The starting design is a nanobody (VHH) of 115 residues, set against a PIN domain-containing protein.

Target sequence: MRTIFIDTWGWINLFNRQECHHQQVSQIYQDIRNTHGTIITTDYVLDEVYTLLFKRVPFETAQKALEAISEAIERGYVSVIWMTPERFEATQELRRKFHDKPNISFTDLSSMVVMRELGISEILTGDAHFTHVGMGFVLLP

Starting design: QVQLQESGGGLVQPGGSLRLSCAASGSISSMNVLGWYRQPPGKQREWVATILLNGGLFYADSVKGRFAISRDNAKNTVYLQMNDLKPEDTAVYYCNAQRGINQSWGQGTQVTVSS

The two are predicted to dock like this:
């Protein structure tokens, strides 16, 4: 069973048709769904997604995206991993380890913690930071 | 909120087996994420195993091939079958269930593996 992580960039490109990578991201998402794969994300990622969608697209478009995400979660296509105190502390540790890379956001570090914990290597993102940390992550597309 | 109750912990010799149960006060059939965690003595709680709504299974490297998570939706129960137990498996084991924004933890059950 294929498992991928989707970060903020991935969700935005999925739901905003005007993003230049929308078509590629949509195809990857559809392929995972059609092969009964597993999609993982976090509450921190969704916080960013919900914030950005309402800033970048019309209200009704953002509302439909939220409804689609909620339905995917309810039906089990997408699983949301909550940031626990333990994951938060592990994220702080990664912040200290990668002190030389201040442009990696805390949310990205928290995603790395979850991916490491669950053994997930593939991430749907446009952020090359995931390849710069030497943790074996592979970018999609 | 679903309430969770773990059971099945105890004292076991190395190489032995235990089966942990986690009984839920309500339906687990719609729970997106069900999992087991453990807290070894003097350490932070760590993830052990996860079963997703679509049947996806994930295990920490330290327990792969020895532990098996399962769910019985009719009994509203999550299980952790632990085989070939080692002293480093000694911990309080916690069950976790998540649906949407709701997350529930059990109070834990002690597993002790000593020679």
């Amino acid at each position: 069973m294929r498992t991928i992580f989707i970060d903020t960039w991935g969700w935005i490109n999925l739901f905003n048709r005007q993003e230049c990578h929308h078509q590629q991201v949509s195809q990857i998402y559809q392929d995972i769904r059609n092969t009964h794969g597993t999609i993982i994300t976090t509450d921190y990622v969704l916080d960013e997604v919900y914030t950005l969608l309402f800033k970048r697209v019309p209200f009704e478009t953002a509302q439909k995206a939220l409804e689609a995400i909620s339905e995917a979660i309810e039906r089990g296509y997408v699983s949301v991993i909550w940031m626990t105190p333990e994951r938060f502390e592990a994220t702080q540790e990664l912040r200290r380890k990668f002190h030389d890379k201040p442009n990696i956001s805390f949310t990205d570090l928290s995603s790395m913690v979850v991916m490491r914990e669950l053994g997930i290597s593939e991430i749907l993102t446009g952020d090359a930071h995931f390849t710069h940390v030497g943790m074996g992550f592979v970018l999609l597309p | 909120q679903v309430q969770l109750q773990e059971s099945g912990g105890g004292l076991v010799q190395p190489g032995g087996s235990l089966r942990l149960s986690c009984a839920a006060s309500g339906s687990i059939s719609s729970m997106n994420v069900l999992g087991w965690y453990r807290q070894p003595p003097g350490k932070q709680r760590e993830w052990v195993a996860t079963i997703l709504l679509n049947g996806g299974l994930f295990y920490a490297d330290s327990v792969k091939g020895r532990f098996a998570i399962s769910r019985d939706n009719a009994k509203n129960t999550v299980y952790l079958q632990m085989n070939d137990l080692k002293p480093e498996d000694t911990a309080v084991y916690y069950c976790n269930a998540q649906r949407g924004i709701n997350q529930s933890w059990g109070q834990g059950t002690q597993v002790t593996v000593s020679s």

Residues are numbered sequentially along each chain, without an antibody numbering scheme. All structures and changes in binding described here come from computation, not experiment.

In CDR1, the binder's N32 hydrogen-bonds to the backbone of target I73. In CDR2, L52 rests against target T38 and S79, L53 against G76 and F58 against T3, while N54 hydrogen-bonds to T38. In CDR3, Q98 hydrogen-bonds to the backbone of target V80 and joins I101 and Q103 around target W82. The framework also takes part: W47 lies against target E117 and L118, Y37 and Q44 hydrogen-bond to target R87 and E89 respectively, and R45 forms a salt bridge with target E86.

## Mutant 1: G56T

Q: Does G56T make a stronger or a weaker binder than the starting design?

A: A stronger one, by prediction. The binder's G56, in CDR2, only grazes target M1. Threonine adds a hydroxyl group and hydrogen-bonds to T38 on a target strand, which may account for the gain. G56T is carried forward.

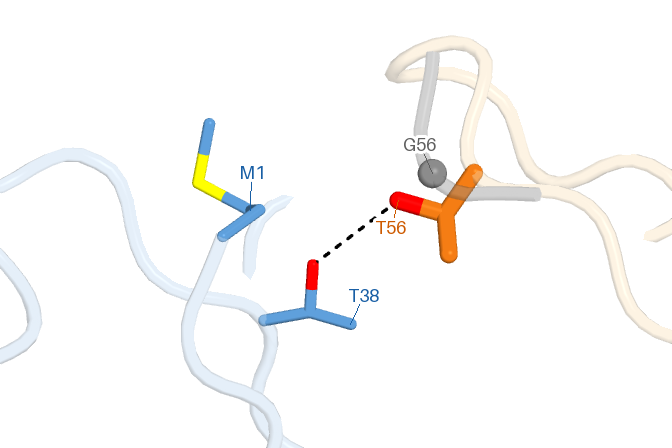
G56T beside target M1 and T38, with the old side chain gray, the new one orange and target residues blue, as in all close-ups. The close-ups each come from a single predicted structure, whose polar contacts are dashed; the description keeps to bonds found in a majority of the models.

## Mutant 2: Q98R

Q: Should Q98R count as a gain-of-binding mutation?

A: No, it is predicted to lose a great deal of binding. The binder's Q98 hydrogen-bonds to the backbone of target V80. Arginine is longer and charged and may not reproduce that bond here, but the mutant cannot be placed reliably, so this is an inference.

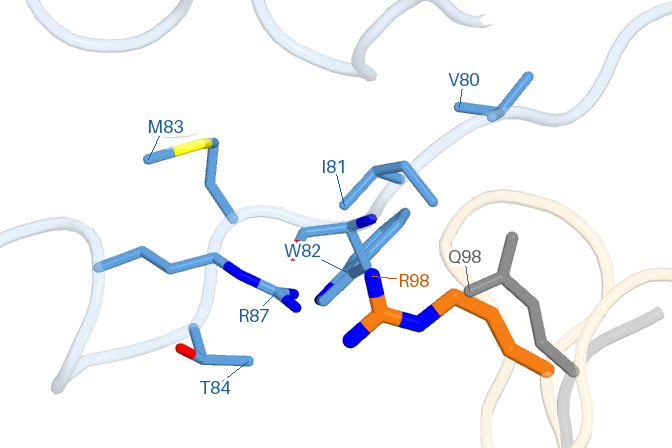
Q98R laid onto the earlier design's pose, near target V80, I81 and W82.

## Mutant 3: L52F

Q: With L52F, would the binder hold the target more firmly?

A: No, far less firmly, the prediction says. The binder's L52 lies against S79 on a target strand, and no dependable pose emerges with phenylalanine. The ring is also hydrophobic, so its size or shape may be the difficulty.

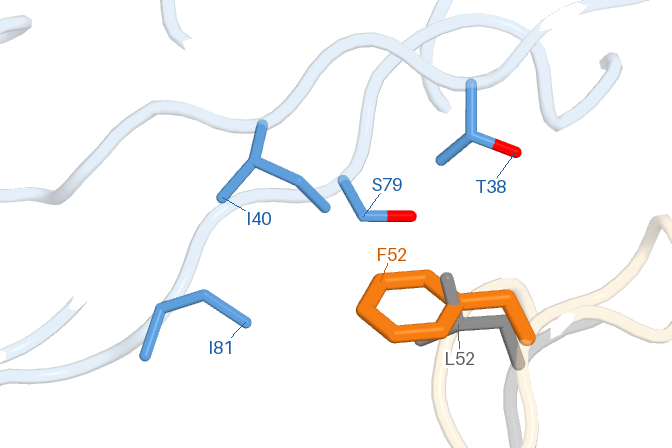
L52F near target T38, I40, S79 and I81.

## Mutant 4: L53F

Q: What is L53F likely to do to binding?

A: Likely diminish it, according to the model. The binder's L53 sits against G76 in a target loop. Glycine leaves the backbone exposed, and leucine may settle against it better than a rigid ring does, although the mutant's pose is uncertain.

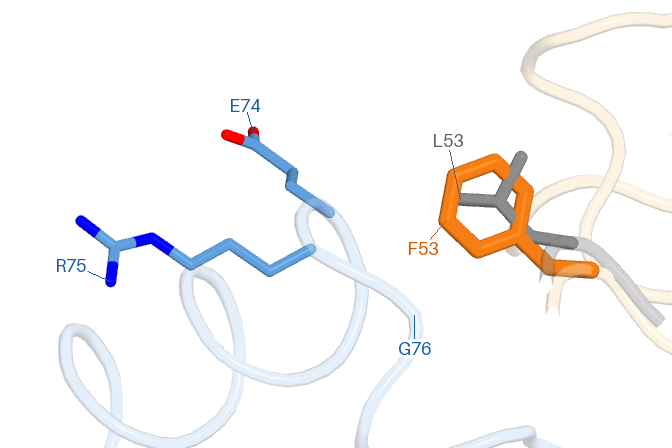
L53F near target E74, R75 and G76.

## Mutant 5: N32Y

Q: Would N32Y bind better or worse than the best design so far?

A: Much worse, as computed. The binder's N32 uses its small amide to hydrogen-bond to the backbone of I73, in a target helix. Tyrosine may be too bulky to sit there, though there is no trustworthy pose to check.

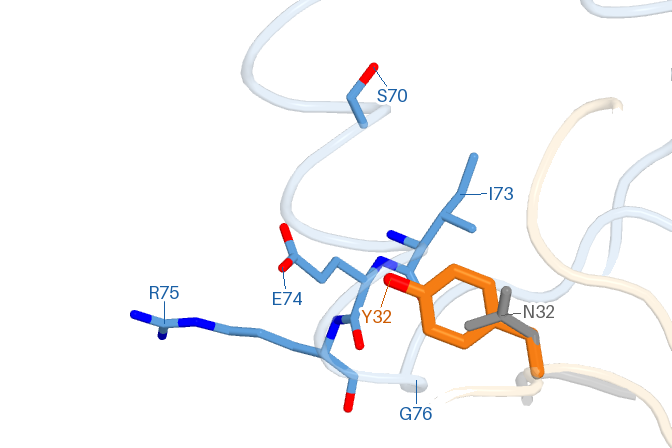
N32Y laid onto the earlier design's pose, near target S70, I73 and E74.

## Mutant 6: N32V, L53Y, I101F

Q: Do N32V, L53Y and I101F together make a stronger or a weaker binder?

A: A weaker one, by prediction. Valine removes the amide that bonds to target I73, and rings replace the aliphatic side chains against target G76 and W82. The pose is unresolved, and the loss cannot be assigned to any one mutation.

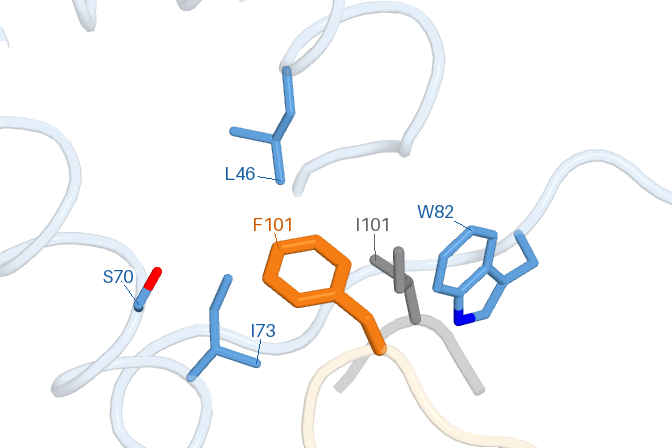
I101F near target L46, S70, I73 and W82.

## Mutant 7: F58L

Q: Is F58L a gain-of-binding mutation?

A: No, it is expected to lose binding. In the best design so far, the binder's F58 rests against L118 on a target helix. Leucine keeps that contact, so the contacts alone do not explain the loss. Perhaps the broader ring covers this hydrophobic spot better.

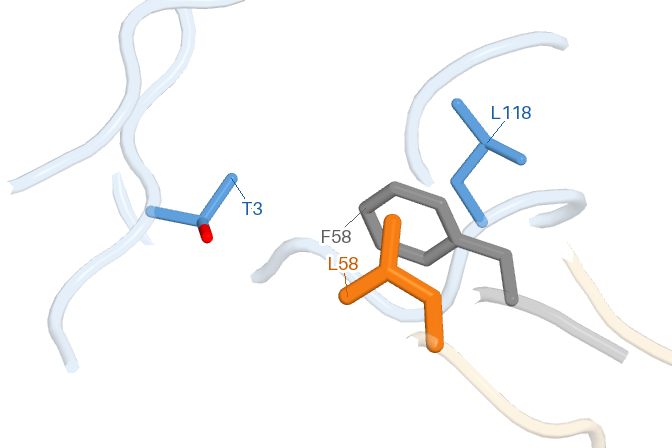
F58L near target T3 and L118.

## Mutant 8: L52D

Q: Would L52D tighten the binder's hold?

A: No, the modelled hold is far looser, and the pose is unreliable. Aspartate puts a charge where leucine meets target S79, and shielding a charge from water is costly. Since phenylalanine also fares badly, this position seems to need both nonpolar character and a particular shape.

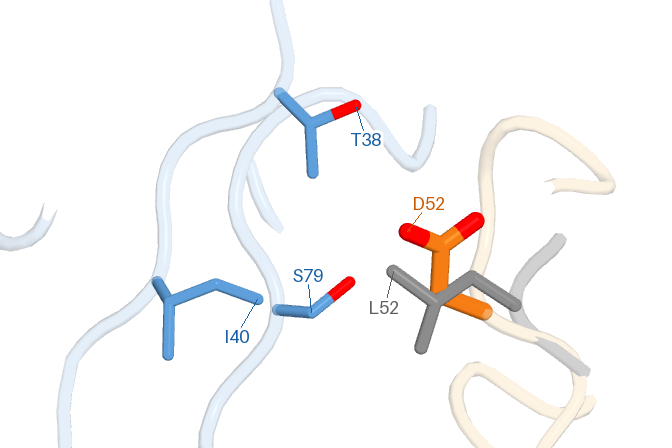
L52D laid onto the earlier design's pose, near target T38, I40 and S79.

## Mutant 9: Q103E

Q: How is Q103E likely to affect binding?

A: It is predicted to diminish it sharply, leaving no clear pose. The binder's Q103, in CDR3, only brushes target W82 in the best design so far. Glutamate keeps the shape and adds a negative charge, but so light a contact does not explain so large a loss.

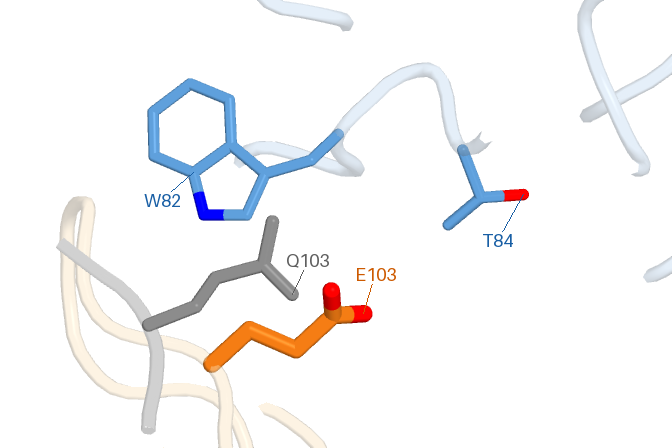
Q103E near target W82 and T84.

## Mutant 10: L52H

Q: Would L52H bind better or worse than the best design so far?

A: Far worse, in the prediction. Histidine replaces the leucine against target S79 with a flat, polar ring, and the binder cannot be placed with confidence. This fits a preference for a branched, nonpolar side chain.

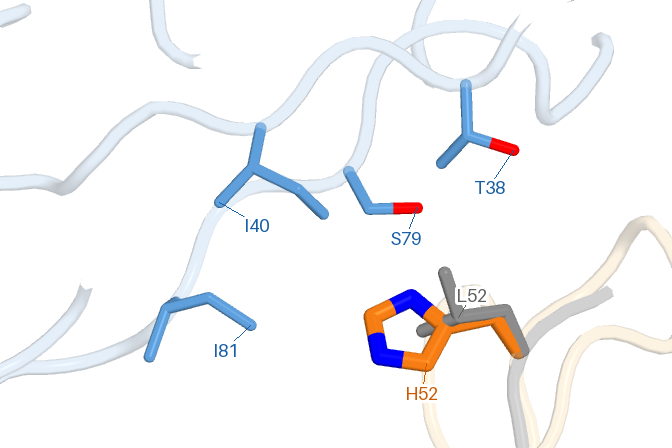
L52H laid onto the earlier design's pose, near target T38, I40, S79 and I81.

## Mutant 11: L53Y

Q: Does L53Y alone make a stronger or a weaker binder?

A: A weaker one, as modelled, with an uncertain pose. Tyrosine fares like phenylalanine, so the contact with target G76 seems to suit leucine better than either ring. L53Y could therefore have contributed to the loss in mutant 6.

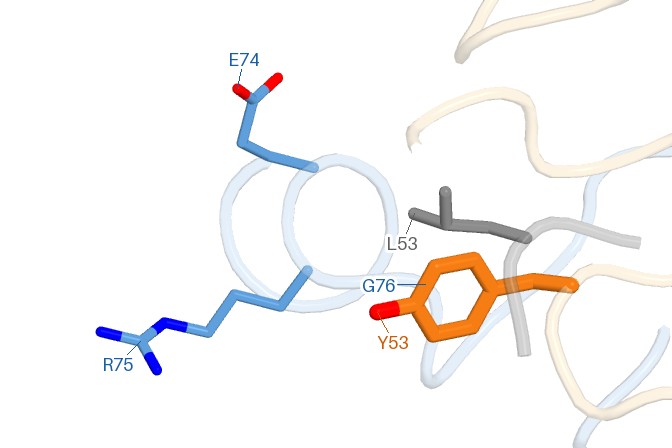
L53Y near target E74, R75 and G76.

## Mutant 12: N32Q, I101P, Q103E

Q: Should the combination of N32Q, I101P and Q103E count as a gain?

A: No, predicted binding is about unchanged, and the mutations are not kept. Q32 gives up the hydrogen bond to target I73, P101 still meets target W82, and E103 grazes target T84. Elsewhere, the binder's N54 gains a bond to the backbone of target G76, while L53 loses its contact with G76 and Q98 its bond to V80. These changes may offset one another. Q103E, so costly alone, appears tolerated in this company.

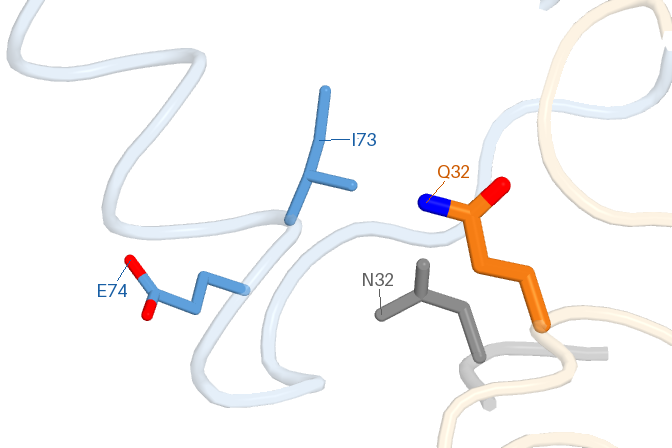
N32Q near target I73 and E74.

## Mutant 13: L52V, N54L, F58L

Q: With L52V, N54L and F58L, would the binder hold on more firmly?

A: No, the computed hold is much weaker, with no credible pose. These CDR2 mutations shorten the side chain against target S79, remove the amide that bonds to T38, and take away the ring against L118. F58L is unfavorable alone, but the shares of the other two are unknown.

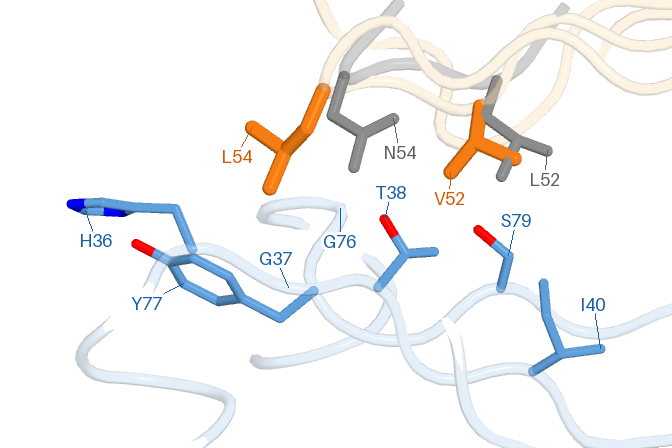
N54L and L52V near target T38, I40, G76 and S79.

## Mutant 14: V33Q

Q: What is V33Q likely to do to binding?

A: Likely enhance it, the model indicates. The binder's V33, in CDR1, makes only slight contact with target S79 and V80. Glutamine reaches farther, and its amide hydrogen-bonds to the backbone of V80. The binder's R99 also gains a salt bridge with target E74. Both interactions plausibly help, and V33Q is carried forward alongside G56T.

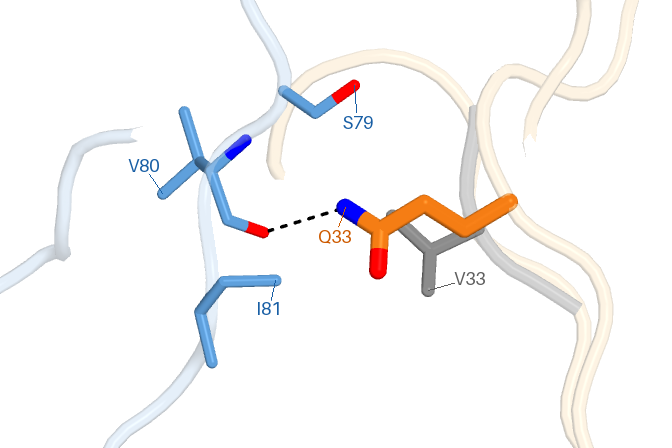
V33Q near target S79, V80 and I81.

## Mutant 15: N32Q, T56A, Q98R

Q: Would a mutant with N32Q, T56A and Q98R bind better or worse than the best design so far?

A: Better, by prediction, and all three are carried forward. Q32 and A56 give up hydrogen bonds to target I73 and T38, keeping only light contact. R98 lies against target W82, in place of glutamine's bonds to V80 and W82. The binder's Q44 also loses its bond to target E89, and Q103 its contact with W82.

These mostly lost contacts do not explain the gain, and no single mutation can take the credit. Arginine can stack favorably on tryptophan, and Q33 now bonds to V80, which might be why Q98R is accommodated here but not in mutant 2.

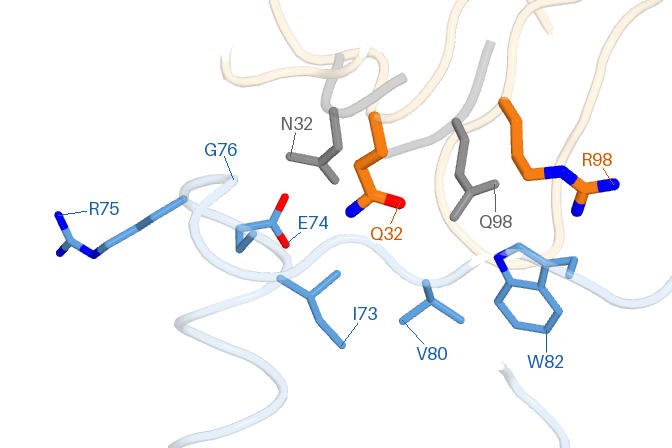
N32Q and Q98R near target I73, E74, V80 and W82.

## Mutant 16: L52G

Q: Does L52G make a stronger or a weaker binder?

A: A far weaker one, as predicted, with no settled pose. Glycine removes the side chain against target S79 and makes CDR2 more flexible. With the other substitutions here, this suggests that the space needs filling, and that leucine fits it well.

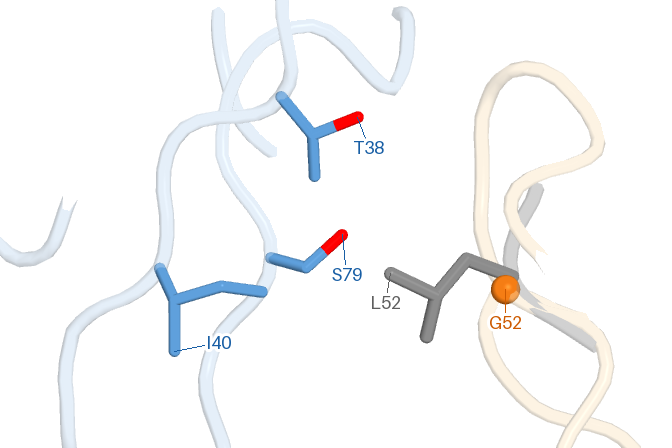
L52G laid onto the earlier design's pose, near target T38, I40 and S79.

## The final design

The best design overall is mutant 15, which differs from the start by N32Q, V33Q, G56A and Q98R. It is predicted to bind far better than the starting design, with moderate confidence in the modelled interface.

Final design: QVQLQESGGGLVQPGGSLRLSCAASGSISSMQQLGWYRQPPGKQREWVATILLNGALFYADSVKGRFAISRDNAKNTVYLQMNDLKPEDTAVYYCNARRGINQSWGQGTQVTVSS

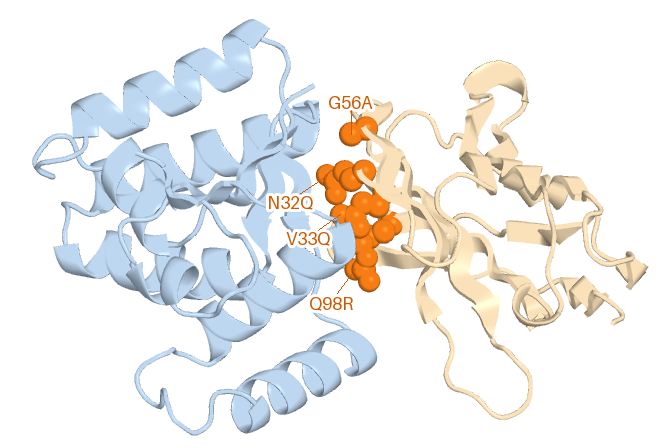
The whole final complex, with the target pale blue, the binder pale orange and the side chains that differ from the start as orange spheres.

## What this target wants

The predictions favor a CDR2 with leucine at 52 against target S79, leucine at 53 against G76, and phenylalanine at 58 against T3 and L118. In CDR1, they favor glutamine at 33, whose amide reaches the backbone of target V80.

The modelled interface also rests on the binder's N54 bonding to target T38, R99 pairing with E74, W47 lying against E117 and L118, and R98 and I101 meeting W82, though their individual worth is not established. The hydrogen bonds from binder positions 32 and 56 appear dispensable in the final combination.

The predictions argue against rings, a negative charge or glycine at binder position 52, aromatic rings at 53, tyrosine at 32 and leucine at 58. Q98R and Q103E each fare badly when made alone but are tolerated in certain combinations, so they need to be judged together with the mutations that accompany them.